An isoleucine set among prolines is the most distinctive residue of this site on FhaB, an FHA domain-containing protein from the Terrabacteria group. Its loop and the neighbouring strands present a largely nonpolar surface to the binder, a nanobody of 119 residues.

The target sequence, possibly a single domain of the protein, is: MDTSRGQIIVQLQGATVQTVDLTADSLTIGRVPDNGLVLPIPPVSRHHAELRLTAQGPVITDLGSTNGTYVGGVRLVAHQEFPLIPGIPVQIGPFVLTYSPT

The starting nanobody is: QVKLQESGGGLVQPGGSLRLSCASSVPIFRIYITGWYRQAPGKQRELVAGIFSNGLTFYADSVKGRFTISRDDAKNTVFLQMNSLTTEDTAVYYCNAFGDEGGEDKDYWGQGTQVTVSS

Modelled complex:
């Protein structure tokens, strides 16, 4: 069992609506309930993105989403891992997600 | 232009109840997220409750078990039932909606309704 290695803070309109503890090596993100983080609105793809905790730090991968995953305002290339810096916003639909390490 | 109209605020004694309503003035085909936020004087705006288009709800910890959000999709109206009110709930309550209008995803805010909990 992995110990917590930080959190994903989910915000709408600048207000925190959810906090997800990172207790496994990966977190899937998408509209449907089999994701580790569920963002249940139509602009979010069923399986939208994946966050992985690697030895070199967290990475995020867009899984071919319809509307894209944005890091720091830049749209990610699908299926390519992108390093995630703590505090740098990830946007999926109206949600802003930030990584907060322990 | 989408307009959100809150109603139902007022003065209530501690332990009392109020029901807030938020109605859209235009037909919005898709409302993905509707929610209530509040702001007390000198404080930052904070989440109260929200509801997704699929019916899932979320609440601030401070209101769980006392407040209930619901919606009537046929009327594009969202309700906030507030029970067991305390003076800590005194604030202006704002309705927010996020959804599609004319092919663009947009946020809409109401003008707010005052809720005052006082003896």
């Amino acid at each position: 069992m992995d110990t917590s290695r930080g959190q994903i803070i989910v915000q709408l309109q600048g207000a925190t609506v959810q906090t997800v503890d990172l207790t496994a090596d990966s977190l899937t993100i998408g509209r449907v309930p089999d994701n580790g983080l569920v963002l249940p609105i139509p602009p979010v793809s069923r399986h939208h993105a994946e966050l992985r905790l690697t030895a070199q730090g967290p990475v995020i991968t867009d899984l071919g989403s319809t509307n894209g995953t944005y890091v720091g305002g830049v749209r990610l290339v699908a299926h390519q891992e992108f390093p995630l810096i703590p505090g740098i916003p990830v946007q999926i639909g109206p949600f802003v997600l930030t990584y907060s390490p322990t | 232009q989408v307009k959100l109209q809150e109603s139902g605020g007022g003065l209530v004694q501690p332990g009392g109840s109020l029901r807030l309503s938020c109605a859209s003035s235009v037909p919005i085909f898709r409302i993905y997220i509707t929610g209530w936020y509040r702001q007390a004087p000198g404080k930052q705006r904070e989440l109260v409750a929200g509801i997704f288009s699929n019916g899932l709800t979320f609440y601030a910890d401070s209101v769980k078990g006392r407040f209930t959000i619901s919606r009537d999709d046929a009327k594009n109206t969202v309700f906030l039932q507030m029970n067991s009110l305390t003076t800590e709930d005194t604030a202006v309550y704002y309705c927010n909606a996020f959804g599609d209008e004319g092919g663009e995803d947009k946020d809409y805010w109401g003008q707010g309704t005052q809720v005052t909990v006082s003896s």

All structures and binding outcomes here come from computation, not experiment. Numbering runs sequentially along each chain, without an antibody scheme.

At the start, the binder's CDR1 places Tyr32 against target Ile41, Pro42 and Pro43, and Ile33 against Leu12 and Ile41. In CDR2, Phe52 meets target Pro40, Ile41 and Phe95, Leu56 meets Pro40, and Phe58 meets Val17. In CDR3, Phe98 rests on target Pro94 and Asp107 hydrogen-bonds to Gln13. Framework residues add contacts with target Gln13, Ala15 and Val17. Each round applies one or more swaps to the reference, the best design so far, which is initially this one.

Against the reference, Phe98Leu likely loses on binding in round 1. Leucine still reaches target Pro94, but the binder's framework Trp109 comes away from Gln13. The smaller side chain may fill this part of the interface less well, and the swap is set aside.

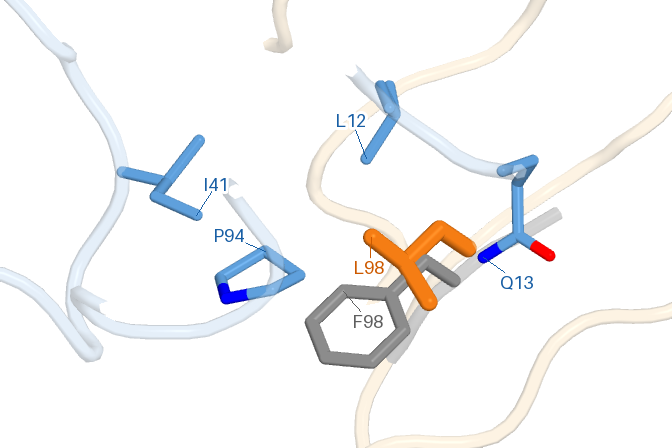
Phe98Leu beside target Leu12, Gln13, Ile41 and Pro94, with the old side chain gray, the new one orange and target residues blue. In every panel, a dashed line is a polar contact in that particular model; a bond that most other predictions lack is treated as absent in the text.

For Tyr32Trp + Leu56Met + Phe98Leu + Asp105Met, in round 2, the predicted binding outlook is positive. Trp32 covers target Ile41, Pro42 and Pro43 with a broader ring system, Met56 stays on Pro40, and Leu98 stays on Pro94. Whereas Asp105 only grazed target Pro43, Met105 settles against Pro94. More nonpolar surface against the prolines plausibly outweighs the loss of the Asp107 hydrogen bond and Trp109 contact with target Gln13, though no single swap can be credited. All four are carried into the new reference.

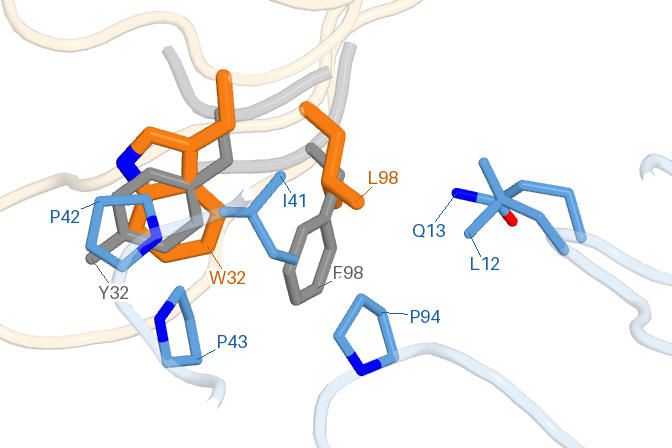
Tyr32Trp and Phe98Leu with target Leu12, Gln13, Ile41, Pro42, Pro43 and Pro94.

Introducing Trp32Tyr + Ser53Asp + Met56Leu + Met105Asp in round 3 greatly decreases the predicted affinity. Tyr32 keeps its partners in the target loop, but Leu56 now only brushes Pro40, and Asp105 gives up Pro94 for a glancing contact with Pro43. Asp53 brings a charge to the edge of target Pro40, where serine had no stable contact. Thinner nonpolar packing is a likely cause, and the reference stands.

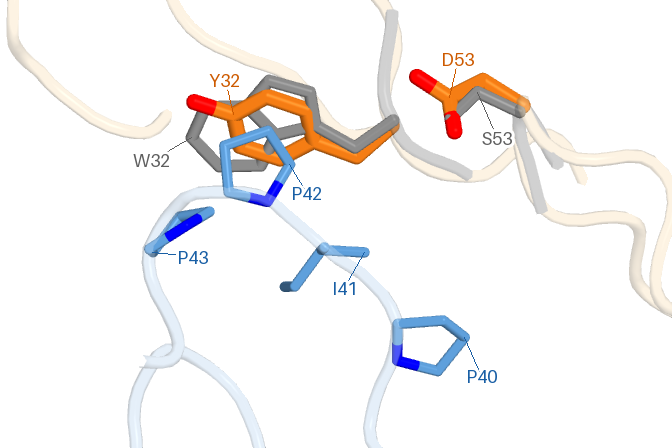
Trp32Tyr and Ser53Asp near target Pro40, Ile41, Pro42 and Pro43.

In round 4, the modelled interaction between the target and the Ile33Met + Asn54Arg + Leu98Gly + Asp107Leu variant suffers badly. No reliable binding geometry emerges. In the reference, Ile33 bridges target Leu12 and Ile41, Asn54 lies on Pro40, Leu98 on Pro94, and Asp107 just reaches Gln13. Glycine removes a packing side chain and arginine adds a bulky charge, but the blame cannot be apportioned.

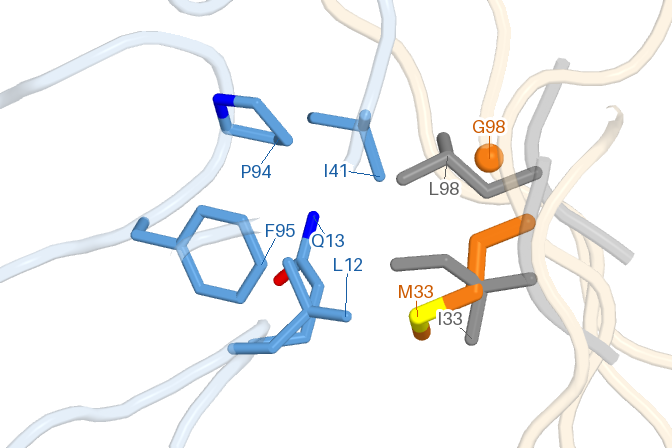
Ile33Met and Leu98Gly with target Leu12, Gln13, Ile41, Pro94 and Phe95.

It would seem that Trp32Lys + Ile33Phe + Phe52Ala + Leu98Arg, in round 5, leaves predicted affinity far lower. The variant cannot be placed on the target with confidence. Positions that lay against the target's prolines become charged, while around Ile41 one binder side chain grows and another shrinks to a methyl group. Any of these could disrupt a nonpolar interface.

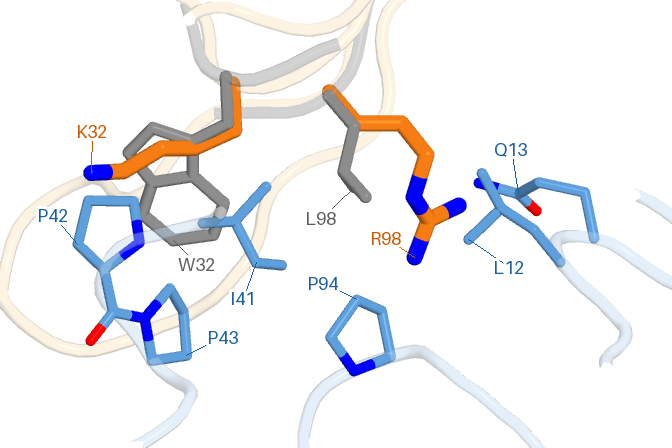
Trp32Lys and Leu98Arg, laid onto the earlier design's pose, with target Leu12, Gln13, Ile41, Pro42, Pro43 and Pro94.

Phe52Met, in round 6, likely binds far less well than the reference. Methionine retains target Pro40 and Phe95 but loses Ile41. Since the swap is made alone, it suggests that hydrophobicity is insufficient here and that a flat, rigid ring spans these residues better than a flexible chain.

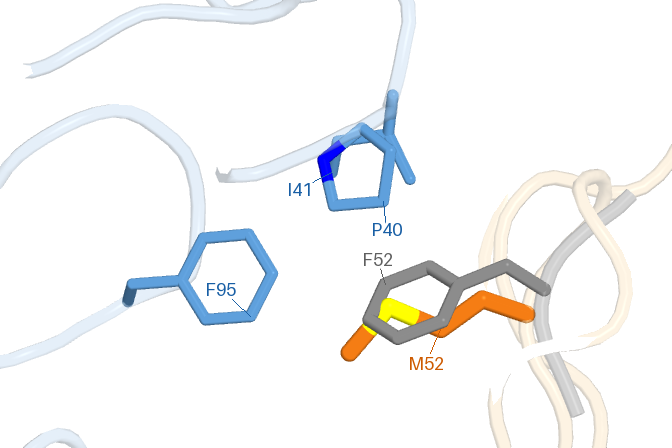
Phe52Met facing target Pro40, Ile41 and Phe95.

The computed binding outlook for Trp32Tyr + Met56Leu + Asp100Ser + Met105Asp, in round 7, is strongly negative. Tyr32 holds the same loop residues as tryptophan, but Leu56 drifts off target Pro40 and Asp105 leaves Pro94. Position 100 has no lasting contact before or after, and the binder's Asp107 regains its hydrogen bond to Gln13. This variant shares its reversions at 32, 56 and 105 with round 3, which points to their joint importance.

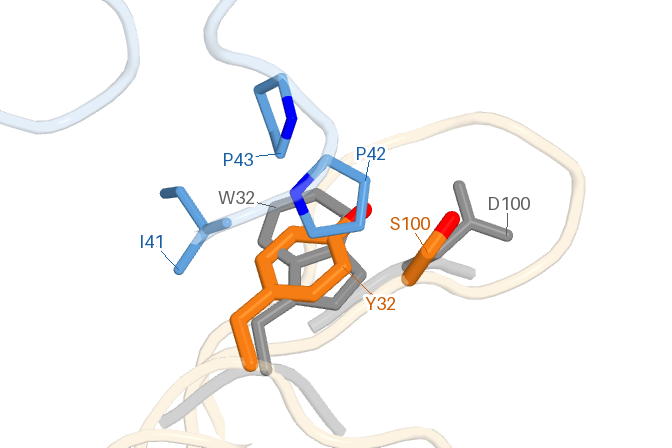
Trp32Tyr and Asp100Ser, shown with target Ile41, Pro42 and Pro43.

Making Trp32Leu alone in round 8 sharply reduces the expected affinity. Tryptophan lay across target Ile41, Pro42 and Pro43, whereas the leucine variant yields no dependable pose. Proline rings stack well on aromatic faces, and a small branched side chain probably cannot supply that surface.

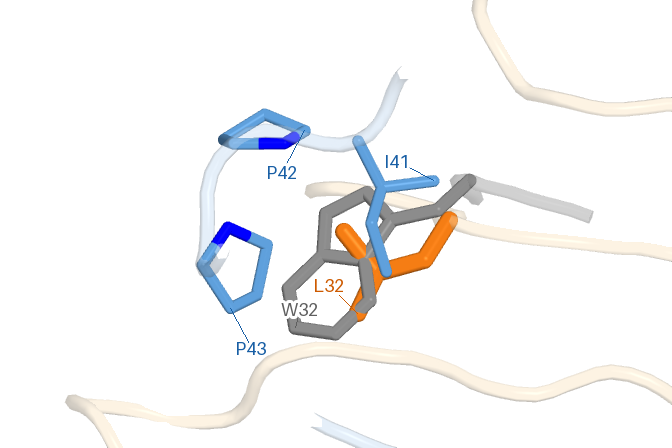
Trp32Leu at target Ile41, Pro42 and Pro43.

With Phe52Tyr, in round 9, the predicted interaction benefits. Tyrosine keeps the ring and its contacts with target Pro40, Ile41 and Phe95. No hydrogen bond from the added hydroxyl to the target appears, so the contacts do not explain the gain. The swap joins the reference.

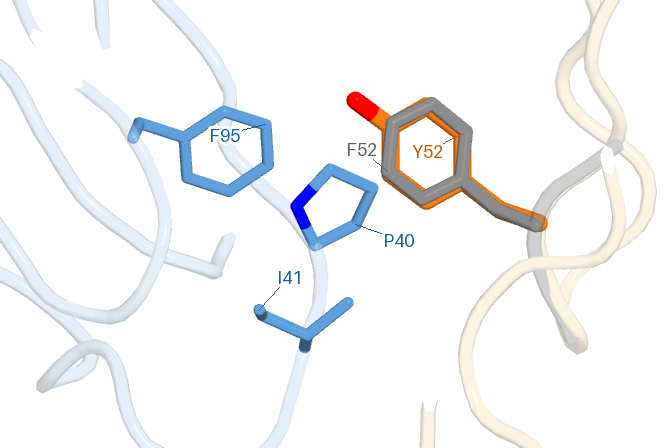
Phe52Tyr facing target Pro40, Ile41 and Phe95.

Repeated on this reference in round 10, Trp32Leu appears to leave modelled affinity much lower. This time leucine is placed against target Ile41, Pro42 and Pro43. The binder's Ile33 shifts from Ile41 to Phe95, and Met105 additionally reaches Gly93. Touching the same residues as tryptophan is evidently not enough, presumably because leucine covers less of them.

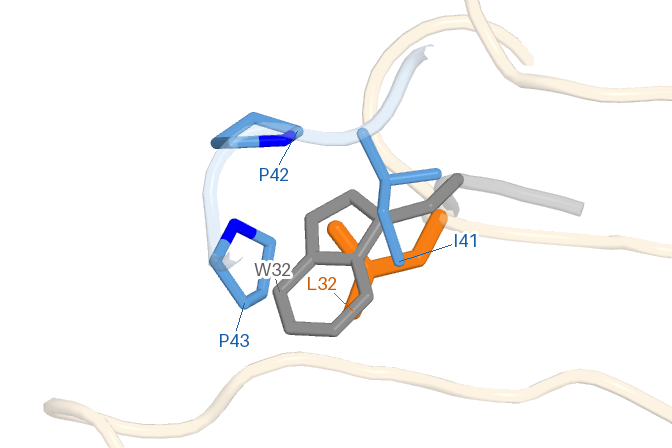
Trp32Leu in the Tyr52 design, with target Ile41, Pro42 and Pro43.

Against the reference, Trp32Tyr + Ile33Val + Tyr52Phe + Asp107Asn likely loses by a wide margin in round 11. Both aromatic positions keep their partners, but the shorter Val33 retains target Leu12 and loses Ile41. Asn107 hydrogen-bonds to Gln13, which aspartate scarcely reached. That bond does not appear to offset the smaller side chains around Ile41, one of which undoes the gain of round 9.

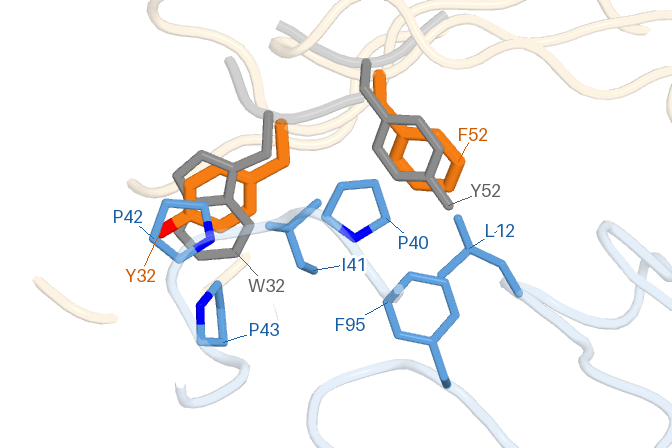
Tyr52Phe and Trp32Tyr with target Leu12, Pro40, Ile41, Pro42, Pro43 and Phe95.

For Asn54Val, in round 12, the binding outlook is likely neutral. Valine sits against target Pro40 as asparagine did, which suggests that the amide is dispensable and that extra hydrophobicity earns little here. The reference keeps Asn54.

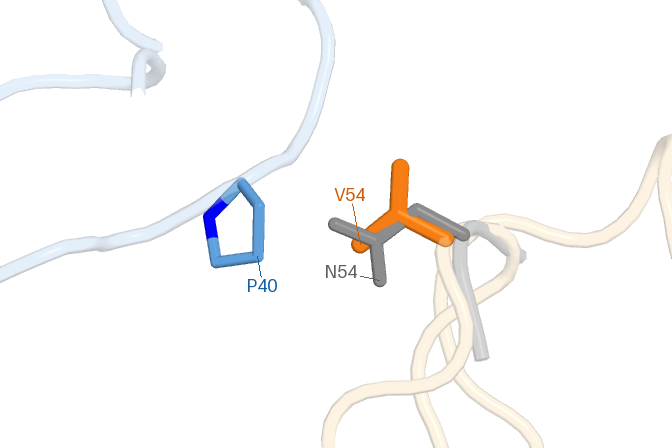
Asn54Val next to target Pro40.

Introducing Asp107Arg in round 13 decreases the computed affinity. The longer arginine both hydrogen-bonds to and lies against target Gln13, but the binder's Ile33 loses Leu12. A polar contact may thus be gained at the expense of more valuable nonpolar packing.

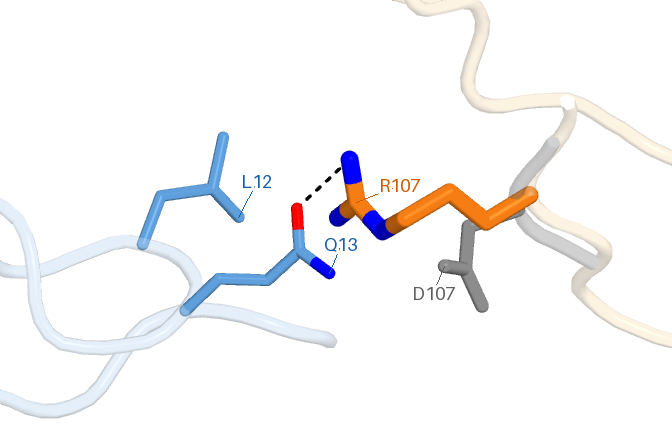
Asp107Arg near target Leu12 and Gln13.

The predicted interaction with the Asn54Asp variant suffers in round 14. The contact with target Pro40 persists and does not itself explain the loss. Since neutral asparagine and valine perform alike, the cost may lie in holding a carboxylate against a nonpolar ring.

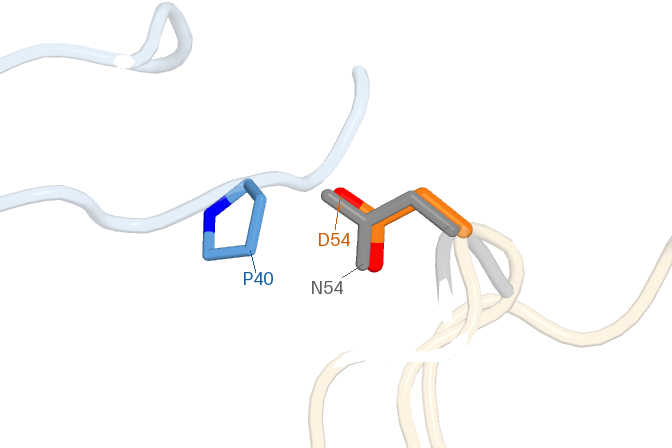
Asn54Asp next to target Pro40.

In round 15, Tyr52Ile + Asn54Gln + Asn96Thr + Leu98Ile would seem to leave predicted affinity far lower. No trustworthy pose is obtained. The swaps alter the binder's contacts with target Pro40, Ile41, Phe95 and Pro94, along with a marginal one between Asn96 and Gln13. Losing the ring at 52 is a plausible cause given round 6, but is not isolated here.

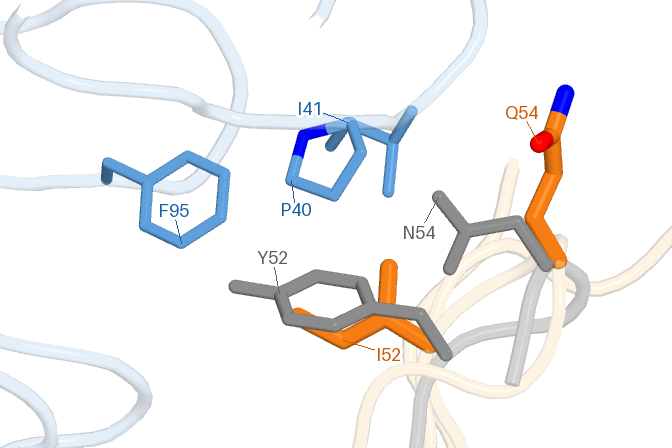
Tyr52Ile and Asn54Gln with target Pro40, Ile41 and Phe95.

Compared with the reference, Phe58Leu + Asn96Tyr + Leu98Ile + Asp107Asn likely loses on binding in round 16. Leu58 remains on target Val17, Tyr96 packs against Leu12, and Ile98 reaches Leu12 as well as Pro94. Asn107 hydrogen-bonds to Gln13, and the binder's Tyr37 to the backbone of Leu12. These added contacts do not account for the decline, although the smaller side chain at 58 may contribute.

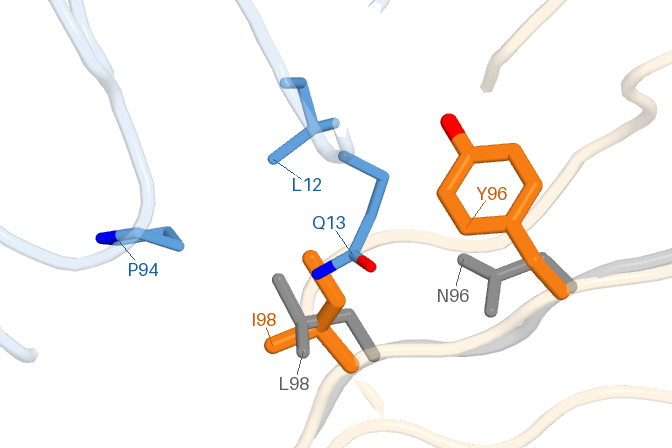
Leu98Ile and Asn96Tyr with target Leu12, Gln13 and Pro94.

The best design overall is therefore that of round 9, carrying Tyr32Trp + Phe52Tyr + Leu56Met + Phe98Leu + Asp105Met. It is predicted to bind far better than the starting nanobody, with moderate confidence in the modelled interface.

Its sequence is: QVKLQESGGGLVQPGGSLRLSCASSVPIFRIWITGWYRQAPGKQRELVAGIYSNGMTFYADSVKGRFTISRDDAKNTVFLQMNSLTTEDTAVYYCNALGDEGGEMKDYWGQGTQVTVSS

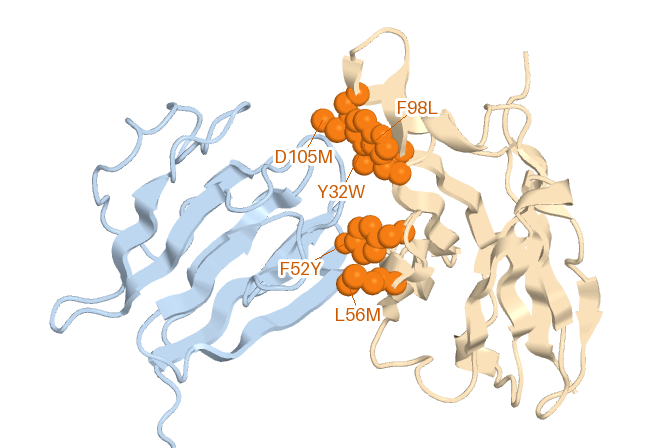
The final complex, with the target pale blue, the binder pale orange and side chains that differ from the start as orange spheres.

For this target, the predictions favor broad aromatic cover of the loop from Pro40 to Pro43. Binder positions 32 and 52 have the clearest support: tryptophan across target Ile41, Pro42 and Pro43, and tyrosine, ahead of phenylalanine, against Pro40, Ile41 and Phe95. Nonpolar side chains complete the interface, with Ile33 between target Leu12 and Ile41, Met56 on Pro40, Leu47 and Phe58 on Val17, and Leu98 and Met105 on Pro94. The methionines and Leu98 are supported only in combination with Trp32, and Leu98 alone is unfavorable. Position 54 accepts asparagine or valine. The predictions argue against aliphatic replacements for the rings at 32 and 52, a negative charge at 54, and trading nonpolar packing for a hydrogen bond to target Gln13.